A lone tryptophan, on a strand near the C-terminus, is the most distinctive residue of this site on a TIGR02450 family Trp-rich protein from Pseudomonadota. The surrounding strands and loops mix hydrophobic side chains with glutamates and arginines.

Target sequence: MDAMTTKPAPVPRLSPRKLRLSKWTAVAPSNKEKHFLVVELVEPVREGGVVEEIVLEAVHSRRRQTMPWRALTDAASWRQGWL

Starting antibody Fv: VH: EVQLVQSGAEVKKPGASVKVSCKASGYQFTKYYMHWVRQAPGQGLEWIGGINPEDGETKYRRKFQGRVTMTADTSTSTVYMELSSLRSEDTAVYYCTRGTPTKTSSALFYWGQGTLVTVSS VL: DVQVTQSPSSLSASVGDRVTITCRSSQSYYSGDENSGVSWYLHKPGKAPQLLIYGANWRGSGVPDRFSGSGSGTDFTLTISSLQPEDFATYYCLQTYSGTFTFGQGTKVEIK

A model of the two together, with the target as the first chain:
């Protein structure tokens, strides 16, 4: 199970304001939840602030969780796209 | 910017009711749960209940069931908590706090400044 | 109602110490429930509580990396890797399931 050696996994530069509707794959799926979609951005606390949190939805179960967008930059946990 | 601004301090007699308001701004009011939490002097934090502002659905801690009513006014982006049959042990600072987006796992992300309610004879 | 117990109820520590606080539920529940979860809050007198950790291990916005969370099931832990002067406060865990919320009784962290 070494997807990194058979297919380069891009680690894109993330712009949190552009994450809505982006597609993601859990590297180590649990509960049969492999593919995910960013369905919402959480509004920033202050005017002119950056998005800090997103809502990620599992495609299979429709389960949603609020999480920091920076968690998506952990390549041990997430890869961009539905792979 | 997210702001939760609560109504001012209240002094009440036992047996009365109090209605505390929480005006929200800087976000889509109906997309997030709103909760109420209190802290009595010398005590810890206590969750009272929460409301979904979109449809008005509420959940209350059992000990407050029958004494608490939470409502939301979407036209003013304001949530209210009314507590009736007040007793001295209801003296506390009452906070409104915005939860996560509806239908997600819950945490209490943003807090109002607090409203002191004093119940004394 | 679910009871949530923190340990210890209070502790004395020095700046730079590693501090560990535990949170235990009186009833088992599983994180598979969409409305279940654990979060941690810092509270100082005269101020509103602050979110530190949610989803058991995610730091809230602006929360320093000396704060970390872990655990599952009924047992959860907040760790402060190197205590700072601004960290002397009371800490609360919050456990949720089925849309209802229960705070632990709090852990007061005092300067030694």
């Amino acid at each position: 199970m070494d997807a990194m050696t058979t297919k380069p996994a891009p680690v894109p530069r993330l712009s949190p304001r552009k994450l809505r509707l982006s597609k993601w794959t859990a590297v180590a799926p649990s509960n049969k939840e492999k593919h995910f979609l960013v369905v919402e951005l959480v509004e920033p606390v202050r005017e002119g602030g950056v998005v800090e949190e997103i809502v990620l939805e599992a495609v299979h179960s429709r389960r949603r969780q609020t999480m920091p967008w920076r968690a998506l930059t952990d390549a041990a946990s997430w890869r961009q796209g539905w792979l | 910017e997210v702001q939760l601004v609560q109504s001012g301090a209240e002094v009440k007699k036992p047996g009365a009711s109090v209605k505390v308001s929480c005006k929200a701004s800087g976000y889509q009011f109906t997309k997030y749960y709103m909760h109420w939490v209190r802290q009595a002097p010398g005590q810890g934090l206590e969750w009272i209940g929460g409301i979904n502002p979109e449809d008005g659905e509420t959940k209350y801690r059992r000990k407050f069931q029958g004494r608490v009513t939470m409502t939301a006014d979407t036209s003013t982006s304001t949530v209210y908590m009314e507590l009736s049959s007040l007793r001295s042990e209801d003296t506390a600072v009452y906070y409104c706090t915005r939860g996560t987006p509806t239908k997600t796992s819950s945490a209490l992300f943003y807090w109002g400044q607090g409203t002191l309610v004093t119940v004394s004879s | 109602d679910v009871q949530v117990t923190q340990s210890p109820s209070s502790l004395s520590a020095s700046v730079g110490d590693r501090v560990t606080i535990t949170c235990r539920s009186s009833q088992s529940y599983y994180s598979g429930d969409e409305n279940s979860g654990v979060s941690w809050y810092l509270h100082k007198p005269g101020k509103a509580p602050q979110l530190l950790i949610y989803g058991a291990n995610w730091r809230g916005s602006g929360v320093p990396d000396r704060f970390s969370g872990s655990g599952s099931g009924t047992d959860f832990t907040l760790t402060i890797s190197s205590l700072q002067p601004e960290d002397f406060a009371t800490y609360y865990c919050l456990q949720t399931y089925s849309g209802t919320f229960t705070f632990g009784q709090g852990t007061k962290v005092e300067i030694k």

Every structure and outcome here comes from computation, and none from experiment. Numbering is sequential along each chain, and residues without a VH or VL label belong to the target.

## VH Y32H with VL S61H

In the variant combining VH Y32H and VL S61H, predicted recognition of the target is poorer. The substitutions lie in CDR-H1 and CDR-L2, but neither this variant nor the start docks convincingly, so contacts cannot explain the drop or apportion it. The start remains the current lead.

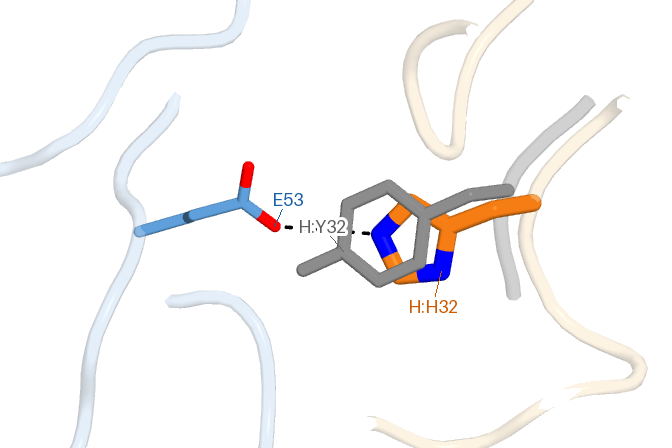
VH Y32H near target E53, with the old binder laid onto the new pose, the old side chain gray, the new one orange and the target residue blue. Here and below, any dashes link polar atoms that lie close in one sampled model; some don't hold up in repeat predictions, and the text doesn't count them.

## VH Q28T

Variant VH Q28T gives a large predicted affinity gain. The complex now has a defined pose, with this CDR-H1 threonine hydrogen-bonding to target E43 through both backbone and side chain. Its short reach probably holds the hydroxyl at the carboxylate better than a flexible glutamine could hold its amide. This becomes the current lead.

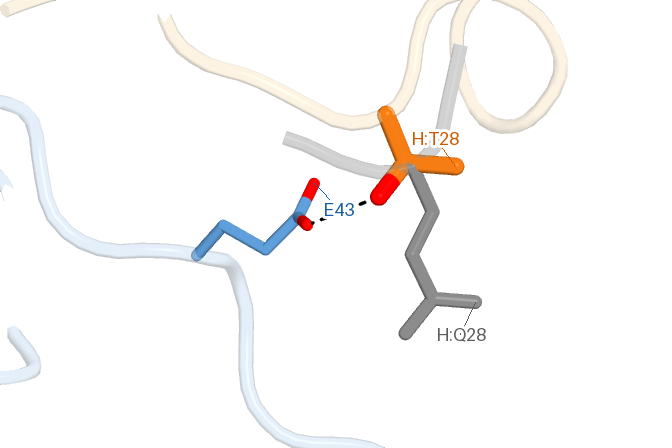
VH Q28T beside target E43.

## VL E34F

The likely effect of VL E34F is that modelled binding gets neither stronger nor weaker. The CDR-L1 glutamate has no stable partner, whereas phenylalanine lies against target F36, L56, R63, R64 and Q65. Meanwhile VL W58 trades A71 for Q65, and VL D33 comes close to target E33, a repulsion that may cancel the new packing. The current lead stands.

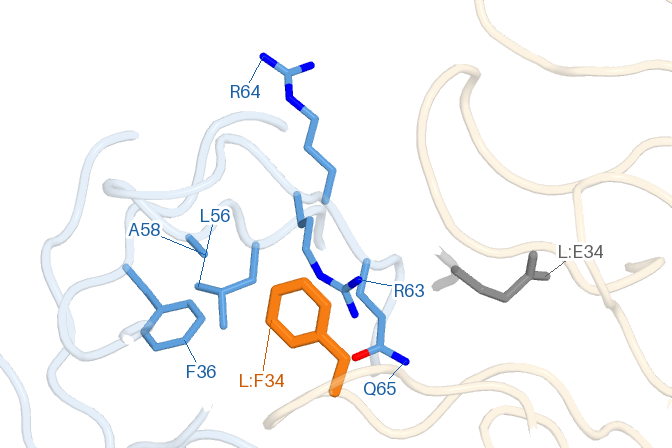
VL E34F among target F36, L56, A58, R63, R64 and Q65, old binder superposed.

## VL W58I

For the complex, VL W58I is predicted to be a strongly affinity-reducing change. The CDR-L2 tryptophan covers target M67, P68 and A71, and with isoleucine the pose becomes uncertain. Hydrophobicity without the broad indole face seems insufficient, and tryptophan stays.

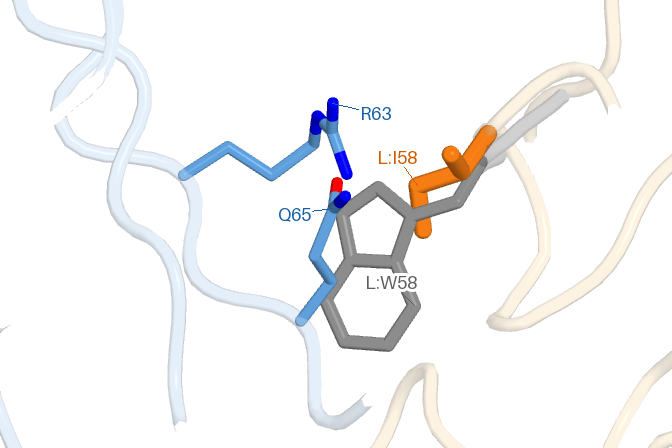
VL W58I near target R63 and Q65, old binder superposed.

## VL G60F

In the VL G60F variant, predicted recognition is better. Glycine at this CDR-L2 position makes no lasting contact, and phenylalanine only grazes target E53. Elsewhere VH F109 gains packing against T66 while VL W58 loses A71, so the benefit may be indirect, though the contacts do not settle it. The substitution joins the current lead.

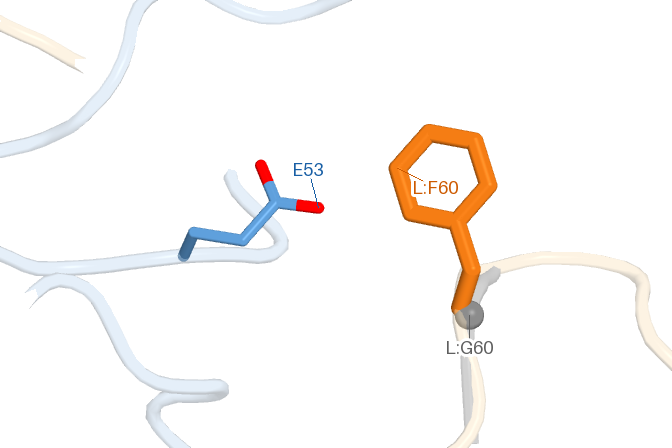
VL G60F beside target E53.

## VH K31R

Variant VH K31R comes out at about parity in predicted affinity. The CDR-H1 lysine just brushes target E43, while arginine rests against it, forms salt bridges with E40 and E43, and hydrogen-bonds to the L41 backbone. Desolvating and ordering these groups may cost what the bonds return. Lysine is retained.

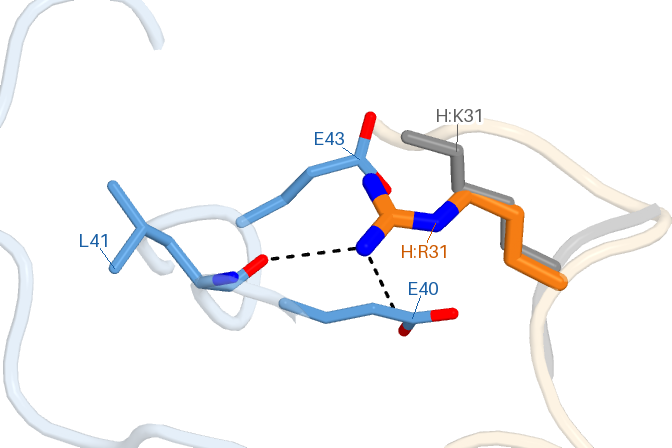
VH K31R with target E40, L41 and E43.

## VH P101L

The expected effect of VH P101L is much weaker binding. This CDR-H3 proline nestles against target V42, V55 and T66, and the leucine variant cannot be placed reliably. The ring probably both fits the surface and restrains the loop, and it stays.

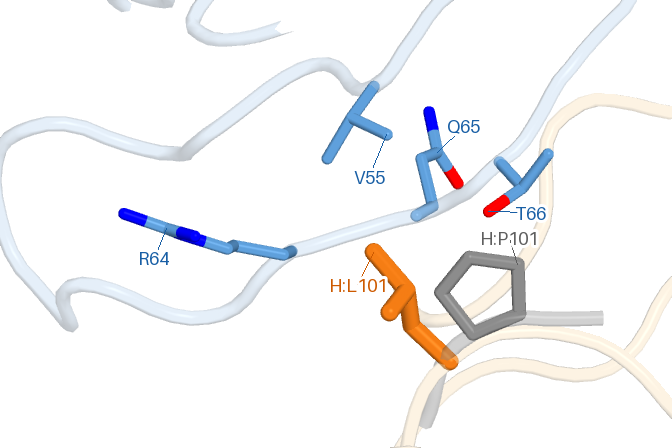
VH P101L near target V55, R64, Q65 and T66, old binder superposed.

## VH Y32T

In the modelled complex, VH Y32T sharply reduces affinity. The CDR-H1 tyrosine lies against target V42 and E43 and hydrogen-bonds to the backbone and side chain of E43. Threonine leaves the docking unresolved, presumably because its hydroxyl cannot reach as far and it has no ring to pack. Tyrosine is kept.

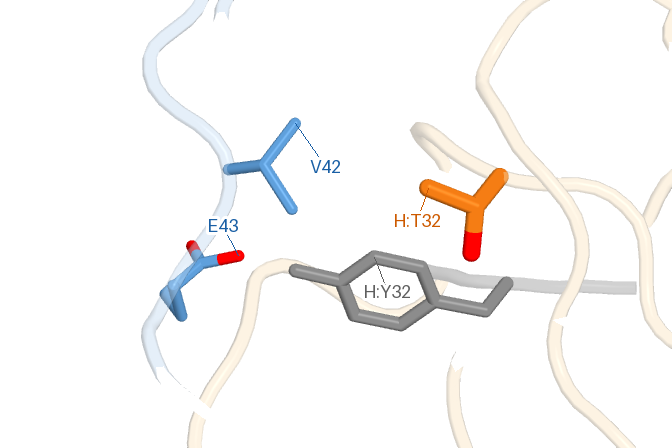
VH Y32T with target V42 and E43.

## VH R98L

In the VH R98L variant, predicted recognition is far poorer. The arginine only skims target V42, which does not explain why leucine leaves no dependable pose. Sitting at the base of CDR-H3, it may support the loop's shape. The current lead is unchanged.

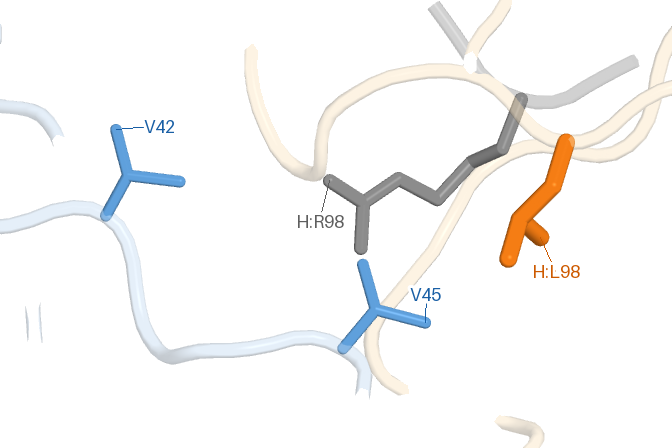
VH R98L near target V42 and V45.

## VH T100H

Variant VH T100H brings a large predicted affinity loss. The CDR-H3 threonine sits against target T66, and with histidine no clear binding mode emerges. The imidazole is plausibly too bulky for the space, and threonine stays.

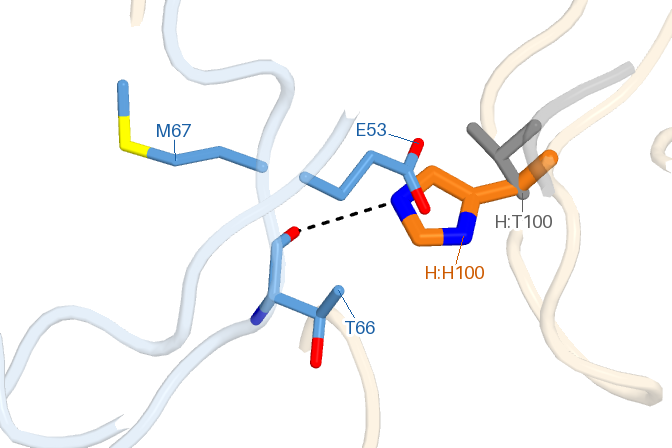
VH T100H near target E53, T66 and M67, old binder superposed.

## VH F109Y

The likely effect of VH F109Y is weaker computed binding. The CDR-H3 phenylalanine contacts target E53 and T66. Tyrosine keeps the E53 packing and hydrogen-bonds to it, as VL Y54 now does, but gives up T66. Also lost are the VH E1 salt bridge to R46 and the packing of VH Y32 against V42 and VL Y54 against M67. Accommodating the hydroxyl seems to shift the wider interface, and the variant is dropped.

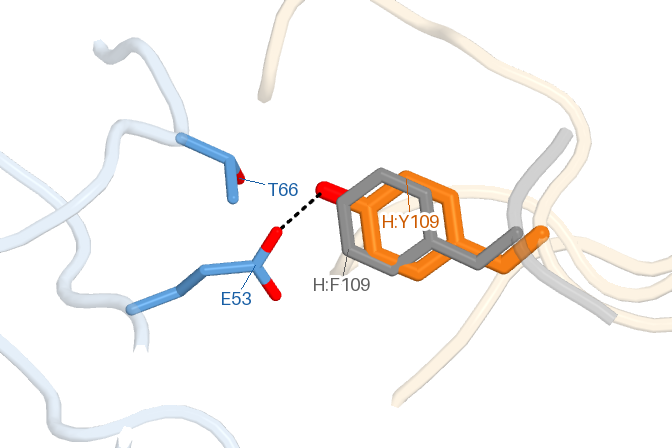
VH F109Y with target E53 and T66.

## VH T104D

For the bound Fv, VH T104D is predicted to cut affinity severely. This CDR-H3 threonine touches target V55, R64 and Q65 and hydrogen-bonds to T66, while aspartate yields no trustworthy pose. Even with R64 nearby, a carboxylate is probably costly to bury here. Threonine remains.

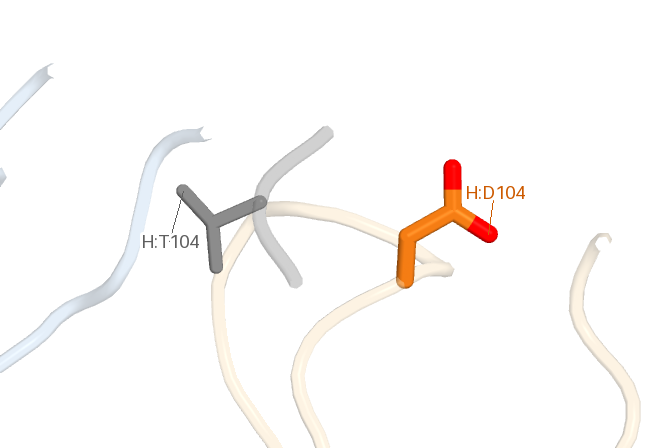
VH T104D, old binder superposed, with no target residue drawn.

## VL W58Q

In the VL W58Q variant, modelled recognition is far poorer. In the current lead the indole rests on target M67 and P68, and glutamine, like isoleucine, leaves the orientation in doubt. With both polar and aliphatic replacements failing, the large aromatic surface is probably what counts. Tryptophan is retained.

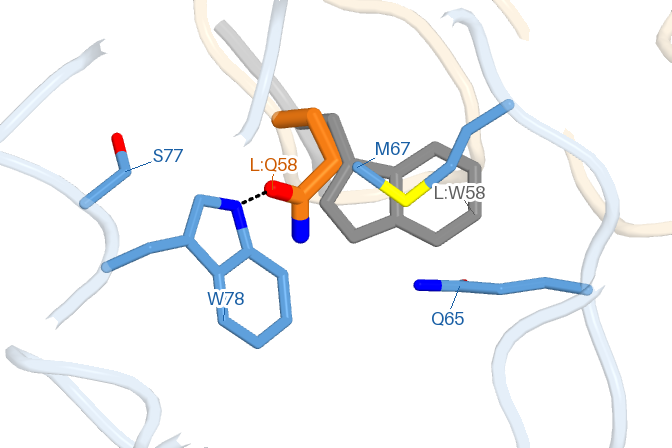
VL W58Q near target Q65, M67, S77 and W78, old binder superposed.

## VL Y54T

Variant VL Y54T shows a steep loss of predicted affinity. Though a framework residue, the tyrosine shares target M67 and P68 with VL W58. Threonine is probably too short to reach them, and the model no longer settles on a pose. The current lead holds.

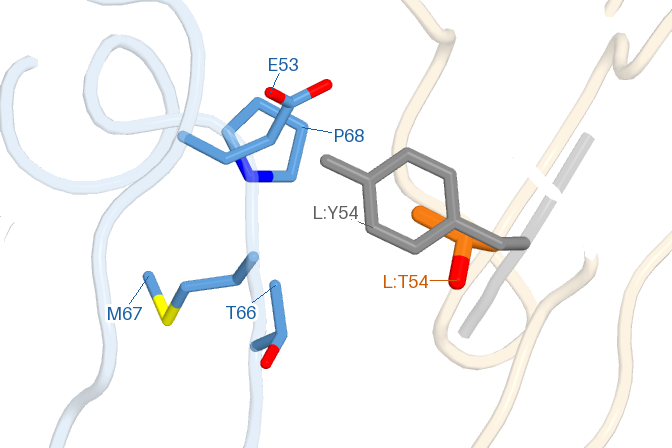
VL Y54T with target E53, T66, M67 and P68.

## VH T28K

With VH T28K, binding is expected to get much weaker. Lysine keeps the hydrogen bond from its backbone to target E43 but replaces the side-chain bond with simple packing. Taken with the starting glutamine, this suggests that a short, well-placed donor matters more than complementary charge. Threonine is kept.

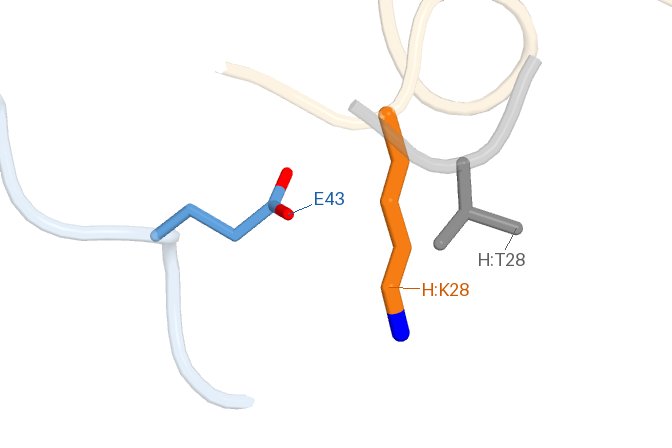
VH T28K beside target E43.

## VH S105T

In the computed complex, VH S105T is roughly affinity-neutral. The CDR-H3 serine makes only glancing contact with target R64, Q65 and T66, and threonine makes none that persists. There is apparently little to lose, and serine stays.

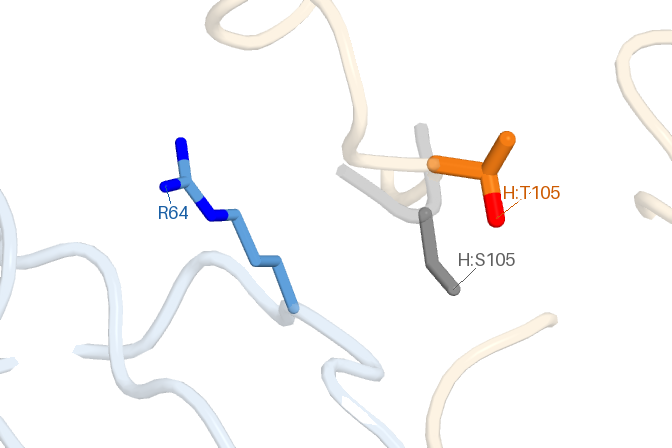
VH S105T near target R64.

## VL Y30W

In the VL Y30W variant, predicted recognition is essentially intact. The CDR-L1 tyrosine leans on target R63, whereas tryptophan finds no consistent partner, suggesting that this contact contributes little in the current lead. The substitution is not carried forward.

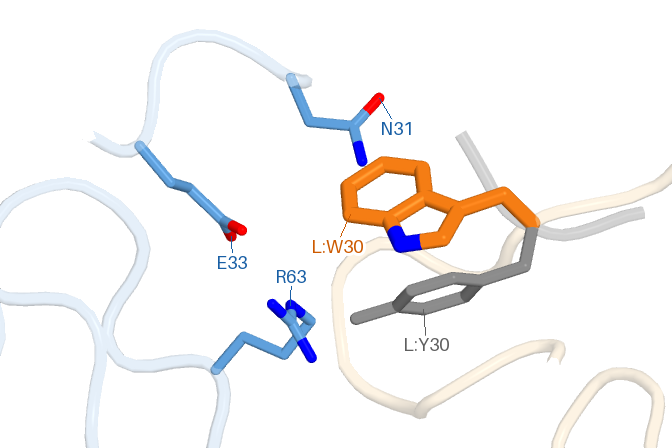
VL Y30W near target N31, E33 and R63.

## VL D33P with VL E34F

The variant pairing VL D33P with VL E34F gives a large predicted affinity gain. Neither acidic CDR-L1 residue holds a target contact. Proline now meets target A26, E33 and F36, and phenylalanine settles among F36, L56, R63, R64, Q65 and M67. VH K103 also gains packing against R64, while VH S106 and VL Y30 hydrogen-bond to the backbones of target T66 and S30, respectively.

VL E34F alone is neutral in an earlier background, where it brings VL D33 near target E33. Proline may remove that repulsion and stiffen the loop, but it is never tested alone, so the credit belongs to the pair. Both are carried forward.

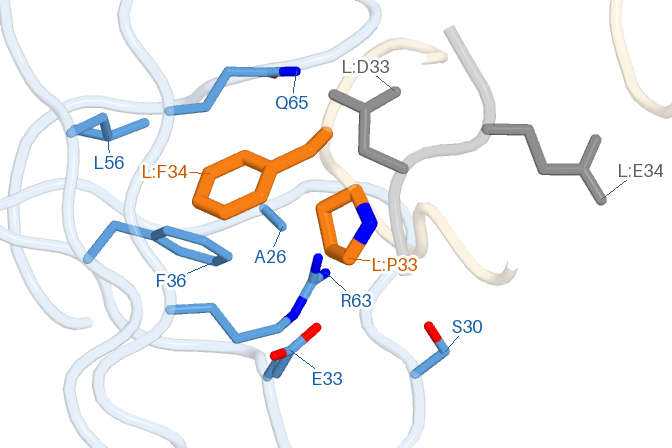
VL D33P and VL E34F with target A26, S30, E33, F36, L56, R63 and Q65, old binder superposed.

## What this target wants

The best design overall carries VH Q28T with VL D33P, VL E34F and VL G60F. It has a well-defined modelled interface and is predicted to bind far better than the start.

Final sequence: VH: EVQLVQSGAEVKKPGASVKVSCKASGYTFTKYYMHWVRQAPGQGLEWIGGINPEDGETKYRRKFQGRVTMTADTSTSTVYMELSSLRSEDTAVYYCTRGTPTKTSSALFYWGQGTLVTVSS VL: DVQVTQSPSSLSASVGDRVTITCRSSQSYYSGPFNSGVSWYLHKPGKAPQLLIYGANWRFSGVPDRFSGSGSGTDFTLTISSLQPEDFATYYCLQTYSGTFTFGQGTKVEIK

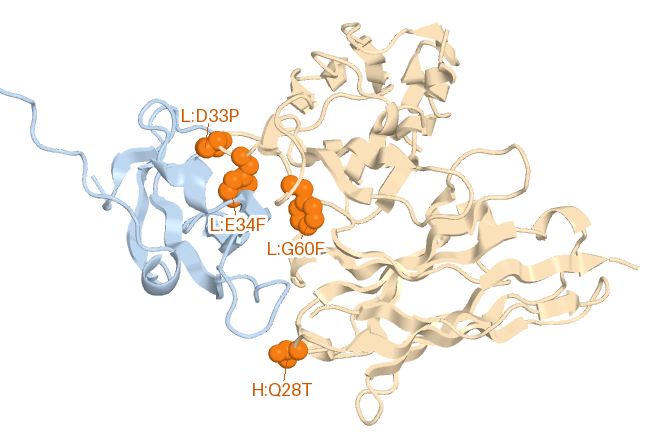
The whole final complex, with the target pale blue, the binder pale orange and side chains that differ from the start as orange spheres.

On the strands around target V55 and T66, the predictions favor compact, uncharged CDR-H3 residues, namely VH T100, VH P101 and VH T104, flanked by a plain phenyl ring at VH F109. The loop bearing target E43 prefers well-placed hydroxyls, a short one from VH T28 and a ring-borne one from VH Y32. Target M67 and P68 call for the aromatic faces of VL Y54 and VL W58, and the patch around target F36 and L56 suits VL P33 with VL F34 better than an acidic pair. VH R98 and VL F60 are favored despite little direct contact.

The predictions argue against adding bulk or charge at those compact CDR-H3 positions, shrinking the aromatics that cover V42, M67 and P68, or putting a long side chain at VH position 28. Extra polar bonds to the target's glutamates are no assurance of a gain, especially when they come at the expense of existing packing.